# A nanobody against a Bacillota cupin domain, swap by swap

The target sequence ends in a leucine, a hydrophobic side chain on a loop at the rim of the binding site. It belongs to a cupin type-2 domain-containing protein from a Bacillota bacterium, and the binder is a 122-residue nanobody. All structures and binding effects described here come from computation, and none has been measured.

Target: MSVKHINEMKEVVYNSNGAQAVHKKSMIGPWNGWEDYVMRFFEIEPGGYTPKHQHPWPQYMFVMEGDGLIDWGEQEEKLQFGHSIVVPDNALHQIKNVGDRPLRFICVVPPRGDL

Starting nanobody: QVQLVETGGGLVQAGGSLRLSCAASGNIVKVGEMGWYRQAPGKQRELVAAILSYGSTNYADSVQGRFTISRDNAKNAVYLQMNSLTPEDTAVYFCNAFIETYEGVYVVYEYWGQGTQVTVSS

Modelled complex:
């Protein structure tokens, strides 16, 4: 096991299917010894957003930087440094960057949730 | 609607090989984890092998080294190469996948195939 910088990790970019300007790096998971979870780093550019979606696994998040919103369908909540979020199974949600700097957060899911 | 269709099951002698195939079809946005489960008579369904969208694999201890899972993302297909088969591998094998569809919002569901019989004779 070793220390690796995020710049060494493969980036996936989402710009379609309901997503705009979303960058993901899957940092820790089964391939390096964490069998039950995947820790992902997300960066959403200003004006970007994830799909409005739901899925049958939970996700656990920590906001590192930027100004965002989480849209639950019937209500929205502001996101900024220090917020932790639990998205329960099948909860409708969308993450939006509503600031002028990148929105950065860590997101943990079961391996089946790292699409 | 989304369907998973298995092929490749059948009867084989001990020590032989089979290759199972499963393809997802329908209105698919993205296919996530795919895998194979099996259920022998009188037993609970158990994981055989799973493969994530980015290629990582997981195998049951009982098949490690004998079975190989692979996928073809262009065809939305998953394969199970089964070598060195024993009568203990006799079971109905089920294809499984998590598949995202669009239904006014993006939704991921777990889907199962109908199963294909694998019988290993001594």
């Amino acid at each position: 096991m070793s220390v690796k910088h995020i710049n060494e990790m493969k980036e996936v970019v989402y710009n379609s299917n309901g997503a705009q300007a979303v960058h993901k790096k899957s940092m820790i998971g089964p391939w390096n010894g964490w069998e039950d979870y995947v820790m992902r780093f997300f960066e959403i550019e200003p004006g970007g957003y994830t799909p409005k979606h739901q899925h049958p696994w939970p996700q656990y998040m920590f906001v590192m930087e930027g100004d965002g919103l989480i849209d639950w369908g019937e209500q929205e909540e502001k996101l900024q440094f220090g917020h932790s979020i639990v998205v329960p199974d099948n909860a409708l949600h969308q993450i939006k960057n509503v600031g002028d700097r990148p929105l950065r957060f860590i997101c943990v899911v079961p391996p089946r949730g790292d699409l | 609607q989304v369907q998973l269709v298995e092929t490749g099951g059948g009867l084989v002698q001990a020590g032989g090989s089979l290759r199972l195939s499963c393809a997802a079809s329908g209105n698919i946005v993205k296919v996530g984890e795919m895998g194979w489960y099996r259920q022998a008579p009188g037993k609970q369904r158990e994981l055989v092998a799973a493969i994530l969208s980015y290629g990582s694999t997981n195998y049951a201890d009982s098949v490690q080294g004998r079975f190989t899972i692979s996928r073809d993302n262009a065809k939305n297909a998953v394969y199970l190469q089964m070598n060195s088969l024993t009568p203990e591998d006799t079971a109905v094998y089920f294809c499984n996948a998590f598949i995202e569809t669009y239904e006014g919002v993006y939704v991921v569901y777990e889907y199962w195939g109908q199963g294909t019989q694998v019988t290993v004779s001594s």

Numbering runs sequentially along each chain, with no antibody scheme. The nanobody starts out using all three of its binding loops. In CDR3, Tyr106 and Val108 form backbone-to-backbone hydrogen bonds with the target strand running from Lys52 to Gln54. CDR1 reaches the target's Asn17, Arg112 and terminal Leu115, while CDR2 rests against its Pro111 and Asp114. Each variant is built on the current lead, meaning the best design so far, and compared with it.

## Ser53Lys

Swapping Ser53 in CDR2 for lysine is computed to be favorable. The serine only grazes the target's Asp114 and Leu115, whereas the lysine lies against Leu115. Lysine has a long hydrocarbon stem beneath its charge, and that extra reach probably explains the gain, which comes even though the binder's Lys30 loses its hydrogen bond to the Leu115 backbone. This variant becomes the current lead.

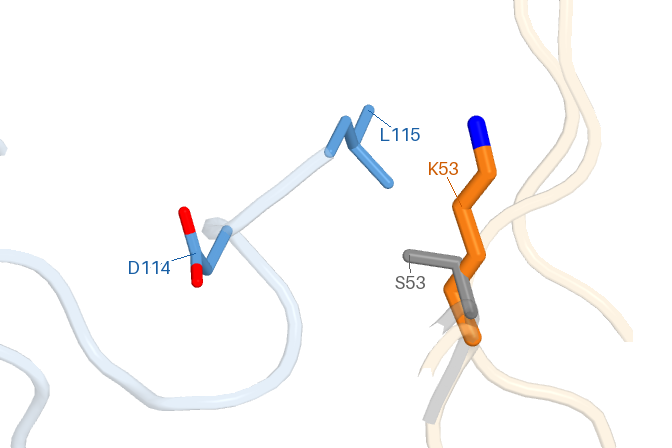
Ser53Lys beside the target's Asp114 and Leu115, with the old side chain in gray, the new one in orange and target residues in blue. Only one of the repeated predictions is pictured each time, with dashes for its possible hydrogen bonds; the text counts only contacts that most of the models share.

## Leu52Arg

Leu52Arg, one position earlier in CDR2, is predicted to be tolerated, with no clear gain or loss. Leucine sits against the target's Pro111 and Arg112, and arginine keeps only the proline contact. Its aliphatic stem seems an adequate substitute for leucine there. The lead retains Leu52.

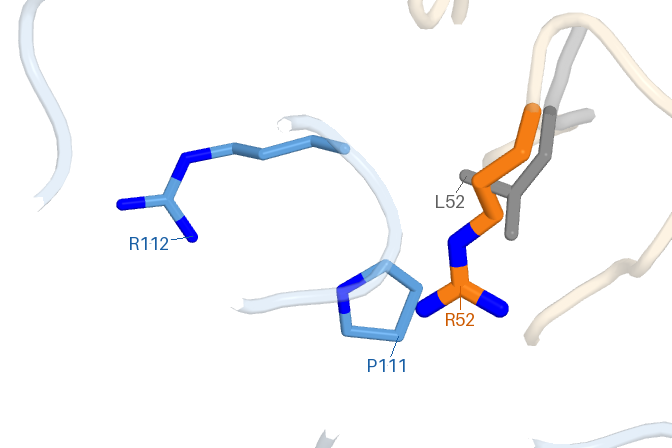
Leu52Arg with the target's Pro111 and Arg112.

## Gly32Phe

With Gly32Phe in CDR1, the nanobody is expected to bind about as well as before. Glycine hardly reaches the target's Leu115, while the new ring meets both Leu115 and Trp57, and the binder's Glu33 gains a salt bridge with the target's Arg112. There is evidently room for a hydrophobic ring, but the contacts do not explain why filling it brings no benefit. The swap is not kept.

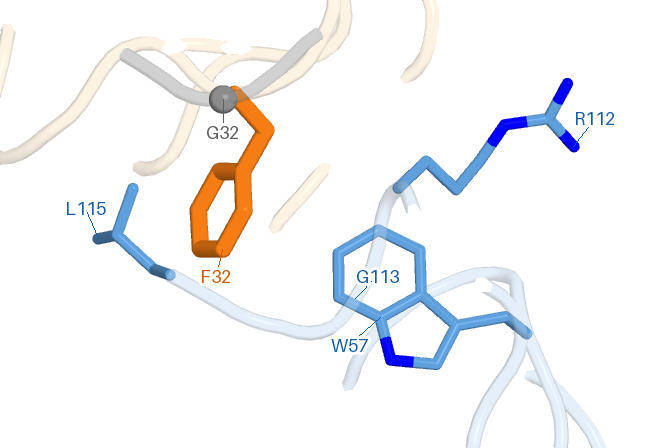
Gly32Phe among the target's Trp57, Arg112, Gly113 and Leu115.

## Gly32Asp

Gly32Asp, at the same CDR1 position, is predicted to be severely damaging. Where glycine lightly brushes the target's Leu115, aspartate leaves the complex without a reliable modelled arrangement, so no new contacts can be read. Since the larger phenylalanine fits, size alone is an unlikely cause. More plausibly, a carboxylate pays heavily for giving up water beside the target's Trp57 and Leu115. Gly32 stays.

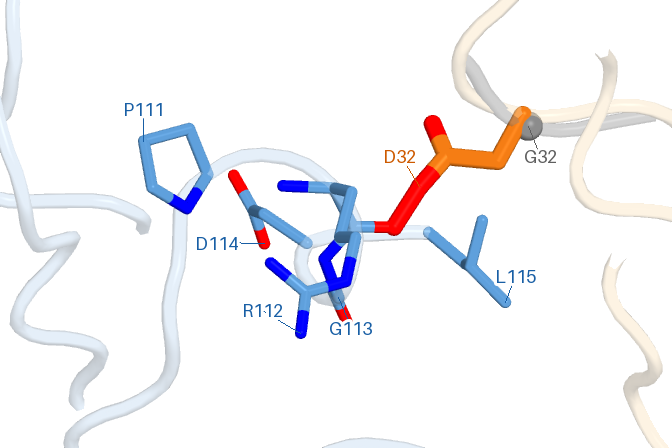
Gly32Asp next to the target stretch from Pro111 to Leu115.

## Val29Thr and Gly32Arg

A variant carrying both Val29Thr and Gly32Arg in CDR1 is expected to be a much weaker binder. In the lead, Val29 rests on the target's Asn17 and Gly32 skims Leu115, but the variant cannot be placed on the target with confidence. The result would fit a dislike of either charge at position 32. However, threonine also replaces a methyl with a hydroxyl at position 29, so the blame cannot be assigned. Both swaps are dropped.

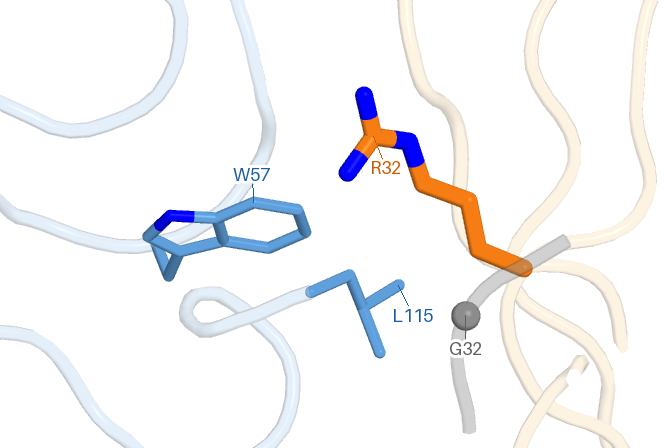
Gly32Arg with the target's Trp57 and Leu115.

## Val107His

In CDR3, Val107His is expected to hurt. Valine leans on the target's Gln54, and histidine keeps that contact while adding a hydrogen bond to the same residue. Position 107 lies between the binder residues that pair with the target's backbone, and valine's branched side chain favors an extended strand. That shape may be worth more than the added bond, so the lead keeps its valine.

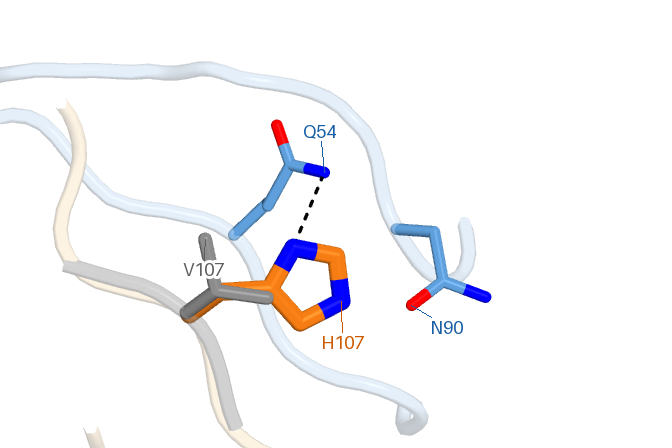
Val107His near the target's Gln54 and Asn90.

## Ser56Asn and Tyr106His

Combining Ser56Asn in CDR2 with Tyr106His in CDR3 is computed to be highly unfavorable. Ser56 has no consistent target contact in this lead. Tyr106, besides its backbone pairing, nestles against the target's Asn17, Gly18, Pro51 and His53 and hydrogen-bonds to the backbone of Asn17 and Gly18. No trustworthy complex emerges after the swaps. A shorter, more polar ring could suit that niche poorly, but the asparagine may also contribute. Neither is carried forward.

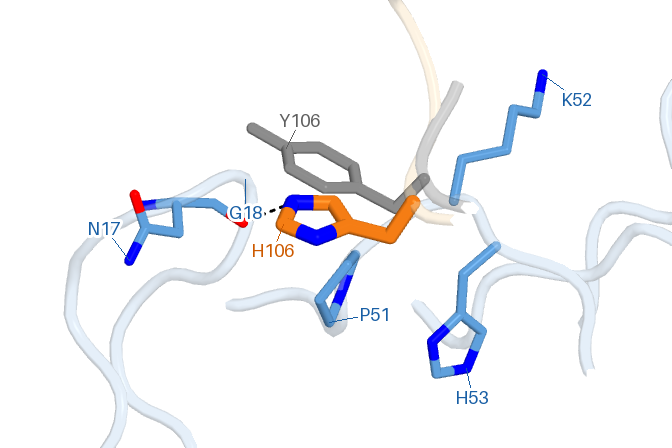
Tyr106His with the target's Asn17, Gly18, Pro51, Lys52 and His53.

## Phe98Tyr

Phe98Tyr, near the base of CDR3, is computed to be neutral. Phenylalanine sits on the target's Pro56, and tyrosine extends the contact to Trp57 and Arg112. Aromatic rings pack well against proline, and either ring appears to do that job. The lead continues with Phe98.

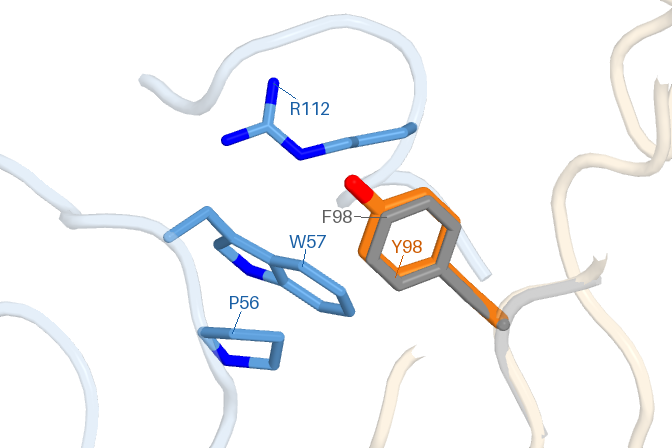
Phe98Tyr against the target's Pro56, Trp57 and Arg112.

## Leu52Asn

The CDR2 swap Leu52Asn is predicted to bind far worse. Leucine covers the target's Pro111 and Arg112, but with asparagine the binder has no well-defined position on the target. Leucine and arginine both offer a stretch of hydrocarbon to the proline, whereas asparagine puts a polar amide close to the backbone, which may be the important difference. The swap is discarded.

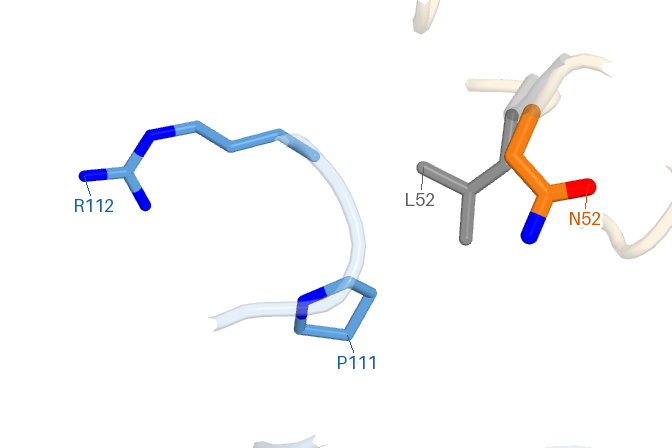
Leu52Asn facing the target's Pro111 and Arg112.

## Tyr106Met

Replacing Tyr106 in CDR3 with methionine is predicted to be tolerated, leaving the design about level with the lead. Methionine gives up tyrosine's hydrogen bonds and packing at the target's Asn17 and Gly18. It preserves the packing on Pro51 and His53 and the backbone pairing with Lys52 and Gln54.

Other contacts shift too. The binder's Tyr102 takes over from Val29 at the target's Asn17, Lys30 and Glu100 gain contacts with Leu115 as Tyr54 loses its own, and Val105 leaves Leu92. Tyrosine's hydroxyl therefore looks dispensable, though these rearrangements may be compensating. Tyr106 remains in the lead.

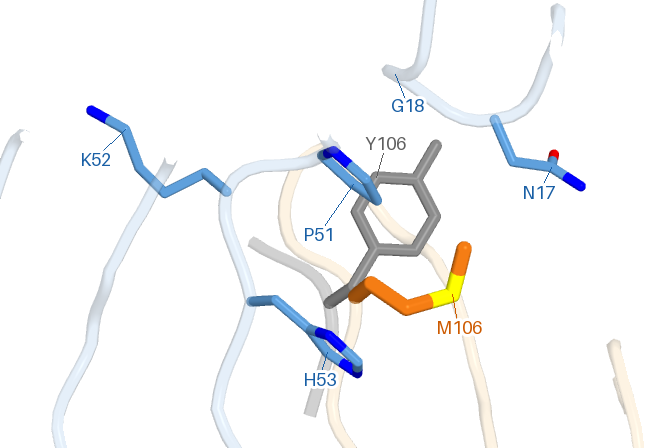
Tyr106Met with the target's Asn17, Gly18, Pro51, Lys52 and His53.

## Val107Glu

Val107Glu in CDR3 gives what is expected to be a weaker binder. Like histidine, glutamate retains valine's contact with the target's Gln54 and adds a hydrogen bond to it. Here the neighboring Tyr106 also loses its backbone bond with the target's Lys52. Both results suggest that supporting the strand matters more at this position than supplying a polar partner for Gln54. Valine stays.

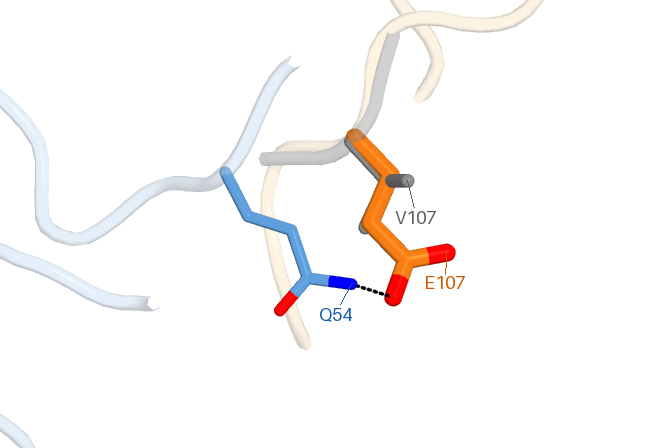
Val107Glu beside the target's Gln54.

## Glu33Tyr and Val105Glu

Together, Glu33Tyr in CDR1 and Val105Glu in CDR3 are computed to be unfavorable. Tyrosine lies against the target's Arg112 much as glutamate does. At position 105, valine's hydrophobic contact with the target's Leu92 gives way to a glutamate that only skirts Leu92 and Gln54.

The binder's Tyr106 also loses its hold on the target's Pro51 and its backbone bond with Lys52, while Phe98 gains Trp57 and Glu100 gains a hydrogen bond to His53. Loosening of CDR3 is a plausible cause, but neither swap is tested alone. The lead is unchanged.

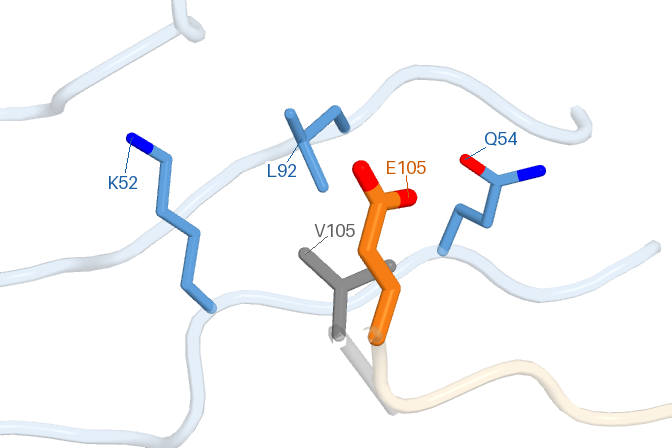
Val105Glu near the target's Lys52, Gln54 and Leu92.

## Lys30Ile

Lys30Ile in CDR1 is predicted to be advantageous. Both side chains rest on the target's Leu115, but isoleucine offers a compact, wholly nonpolar surface, and the lysine in this lead no longer has its hydrogen bond there to lose. The binder's Glu100 also gains a hydrogen bond to the target's His53. Either effect could contribute. The current lead now carries Ile30 and Lys53.

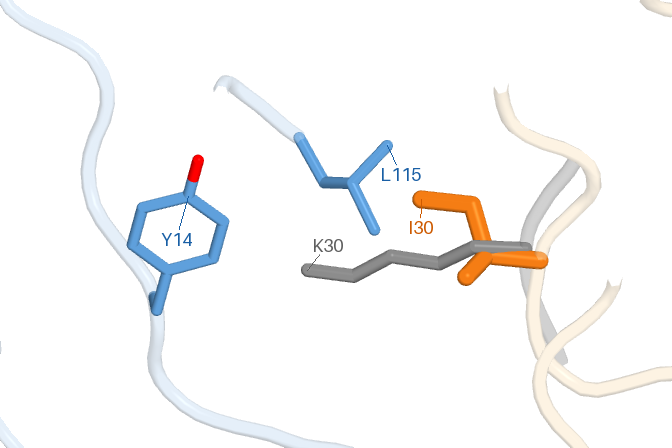
Lys30Ile with the target's Tyr14 and Leu115.

## Glu100Tyr and Val108Met

The CDR3 pair Glu100Tyr and Val108Met is expected to hurt badly. Tyrosine keeps glutamate's hydrogen bond to the target's His53. Methionine keeps valine's backbone bond with Gln54 and its packing on His55, Pro56 and Trp57. Both new side chains also reach Leu115, while the binder's Val105 picks up the target's Lys52 and Tyr54 loses Asp114.

These contacts do not account for so large a setback. Crowding around Leu115 is possible, as is the loss of a strand-favoring valine, but the swaps cannot be separated. Both are left behind.

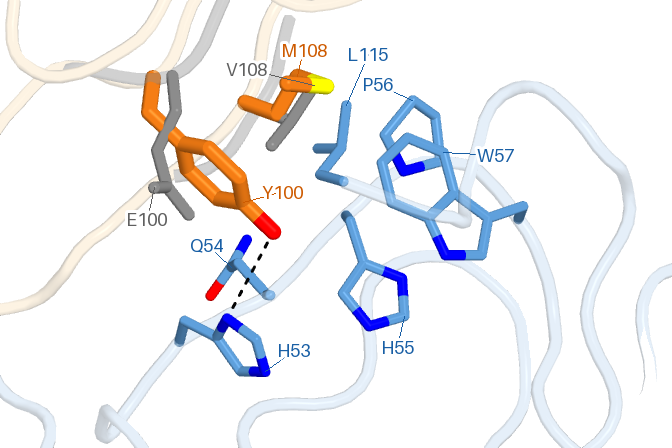
Glu100Tyr and Val108Met with the target's His53, Gln54, His55, Pro56, Trp57 and Leu115.

## Val31Ile and Leu52Arg

With Val31Ile in CDR1 and Leu52Arg in CDR2, the nanobody is predicted to bind better. Neither valine nor isoleucine at position 31 touches the target consistently. Arginine again keeps leucine's contact with the target's Pro111 and gives up the one with Arg112, so the contacts offer no obvious explanation.

Because Leu52Arg alone makes little difference on an earlier lead, it is tempting to credit Ile31, perhaps through the shape of its loop. But Ile31 is never tested alone, and position 30 has changed in the meantime. Both swaps join the current lead.

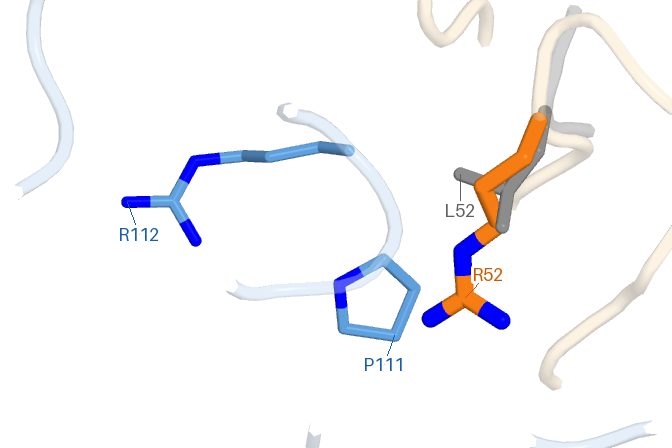
Leu52Arg with the target's Pro111 and Arg112.

## Ser56Thr

Ser56Thr in CDR2 is predicted to bind worse. In the current lead, Ser56 sits against the target's Pro30, and the binder's Tyr54 hydrogen-bonds to the target's Lys24. Threonine holds no lasting contact with the target, and the Tyr54 bond disappears. The added methyl may be enough to shift this part of the loop. Serine is retained.

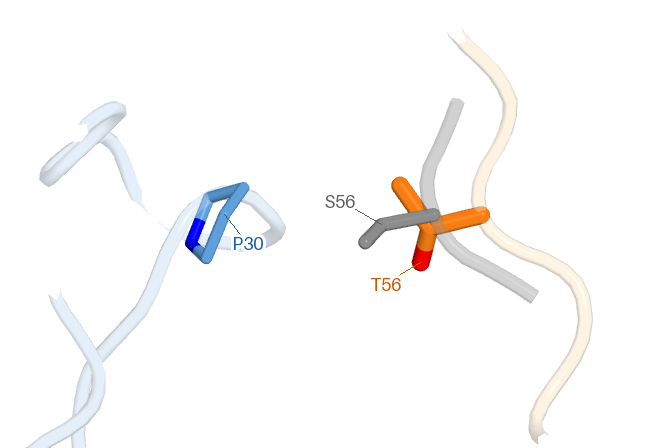
Ser56Thr beside the target's Pro30.

## Arg52Asn

Arg52Asn in CDR2 is predicted to be very damaging. Arginine rests on the target's Pro111, while asparagine finds no stable partner. The binder's Ile30 also comes off the target's Leu115, and Tyr54 loses both its contact with Asp114 and its hydrogen bond to the Leu115 backbone. With asparagine now faring poorly in two backgrounds, packing on Pro111 seems to help seat the binder along the target's whole tail. Arg52 stays.

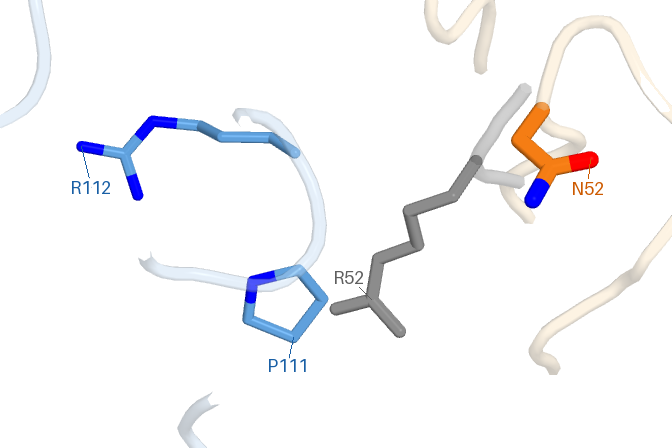
Arg52Asn facing the target's Pro111 and Arg112.

## Ser56Met

Ser56Met in CDR2 is computed to be strongly unfavorable. Methionine keeps serine's contact with the target's Pro30 and extends to Trp31. However, the binder's Ile30 and Lys53 both lose the target's Leu115, and Tyr54 loses its hydrogen bond to Lys24. As with threonine, added bulk here appears to disturb more valuable contacts elsewhere. The swap is not adopted.

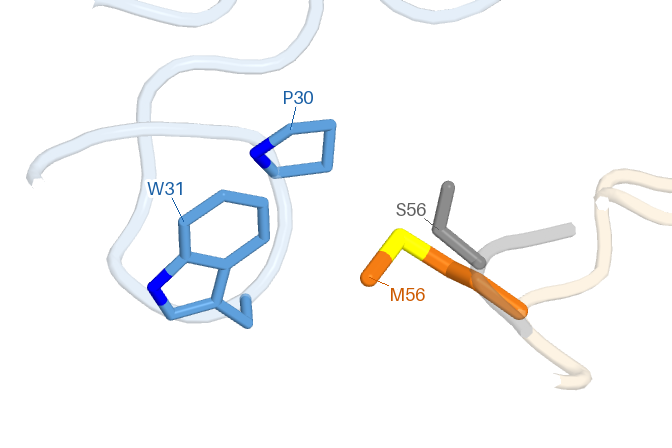
Ser56Met with the target's Pro30 and Trp31.

## The resulting design

The best design overall carries Lys30Ile, Val31Ile, Leu52Arg and Ser53Lys. It is predicted to bind far better than the starting nanobody, and its interface is modelled with confidence.

Final nanobody: QVQLVETGGGLVQAGGSLRLSCAASGNIVIIGEMGWYRQAPGKQRELVAAIRKYGSTNYADSVQGRFTISRDNAKNAVYLQMNSLTPEDTAVYFCNAFIETYEGVYVVYEYWGQGTQVTVSS

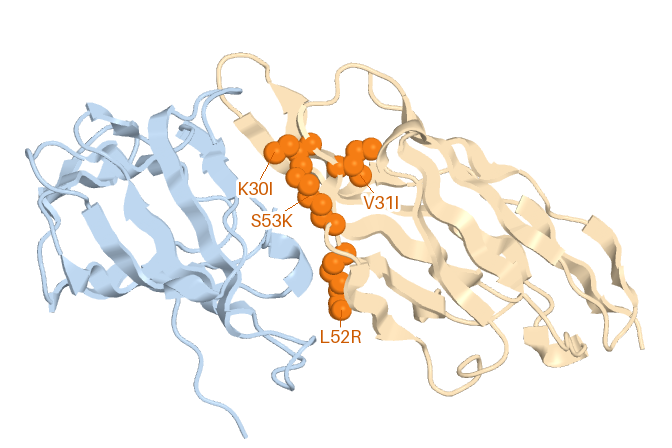
The whole final complex, with the target in pale blue, the binder in pale orange and the side chains that differ from the start as orange spheres.

## What this target wants from a binder

The predictions favor a CDR3 that pairs its backbone with the target's Lys52 to Gln54 strand. Position 106 needs to pack on the target's Pro51 and His53, which tyrosine or methionine can do, and position 107 prefers valine to histidine or glutamate. Phenylalanine or tyrosine at 98 suits the target's Pro56. Val105, Val108 and Glu100 are sensible to keep, although their replacements are tested only in pairs.

At the target's tail, the predictions favor hydrocarbon against Leu115, from isoleucine at binder position 30 and the stem of lysine at 53. Position 52 wants leucine or arginine on the target's Pro111, with arginine accompanied by Ile31 in the best design. A small serine at 56 goes with keeping the binder's Tyr54 bonded to the target's Lys24.

The computed results argue against asparagine at 52, added bulk at 56, and aspartate, or possibly any charge, at 32. They also caution against choosing a swap just because it adds a contact, especially if it disturbs the strand pairing or the packing around Leu115.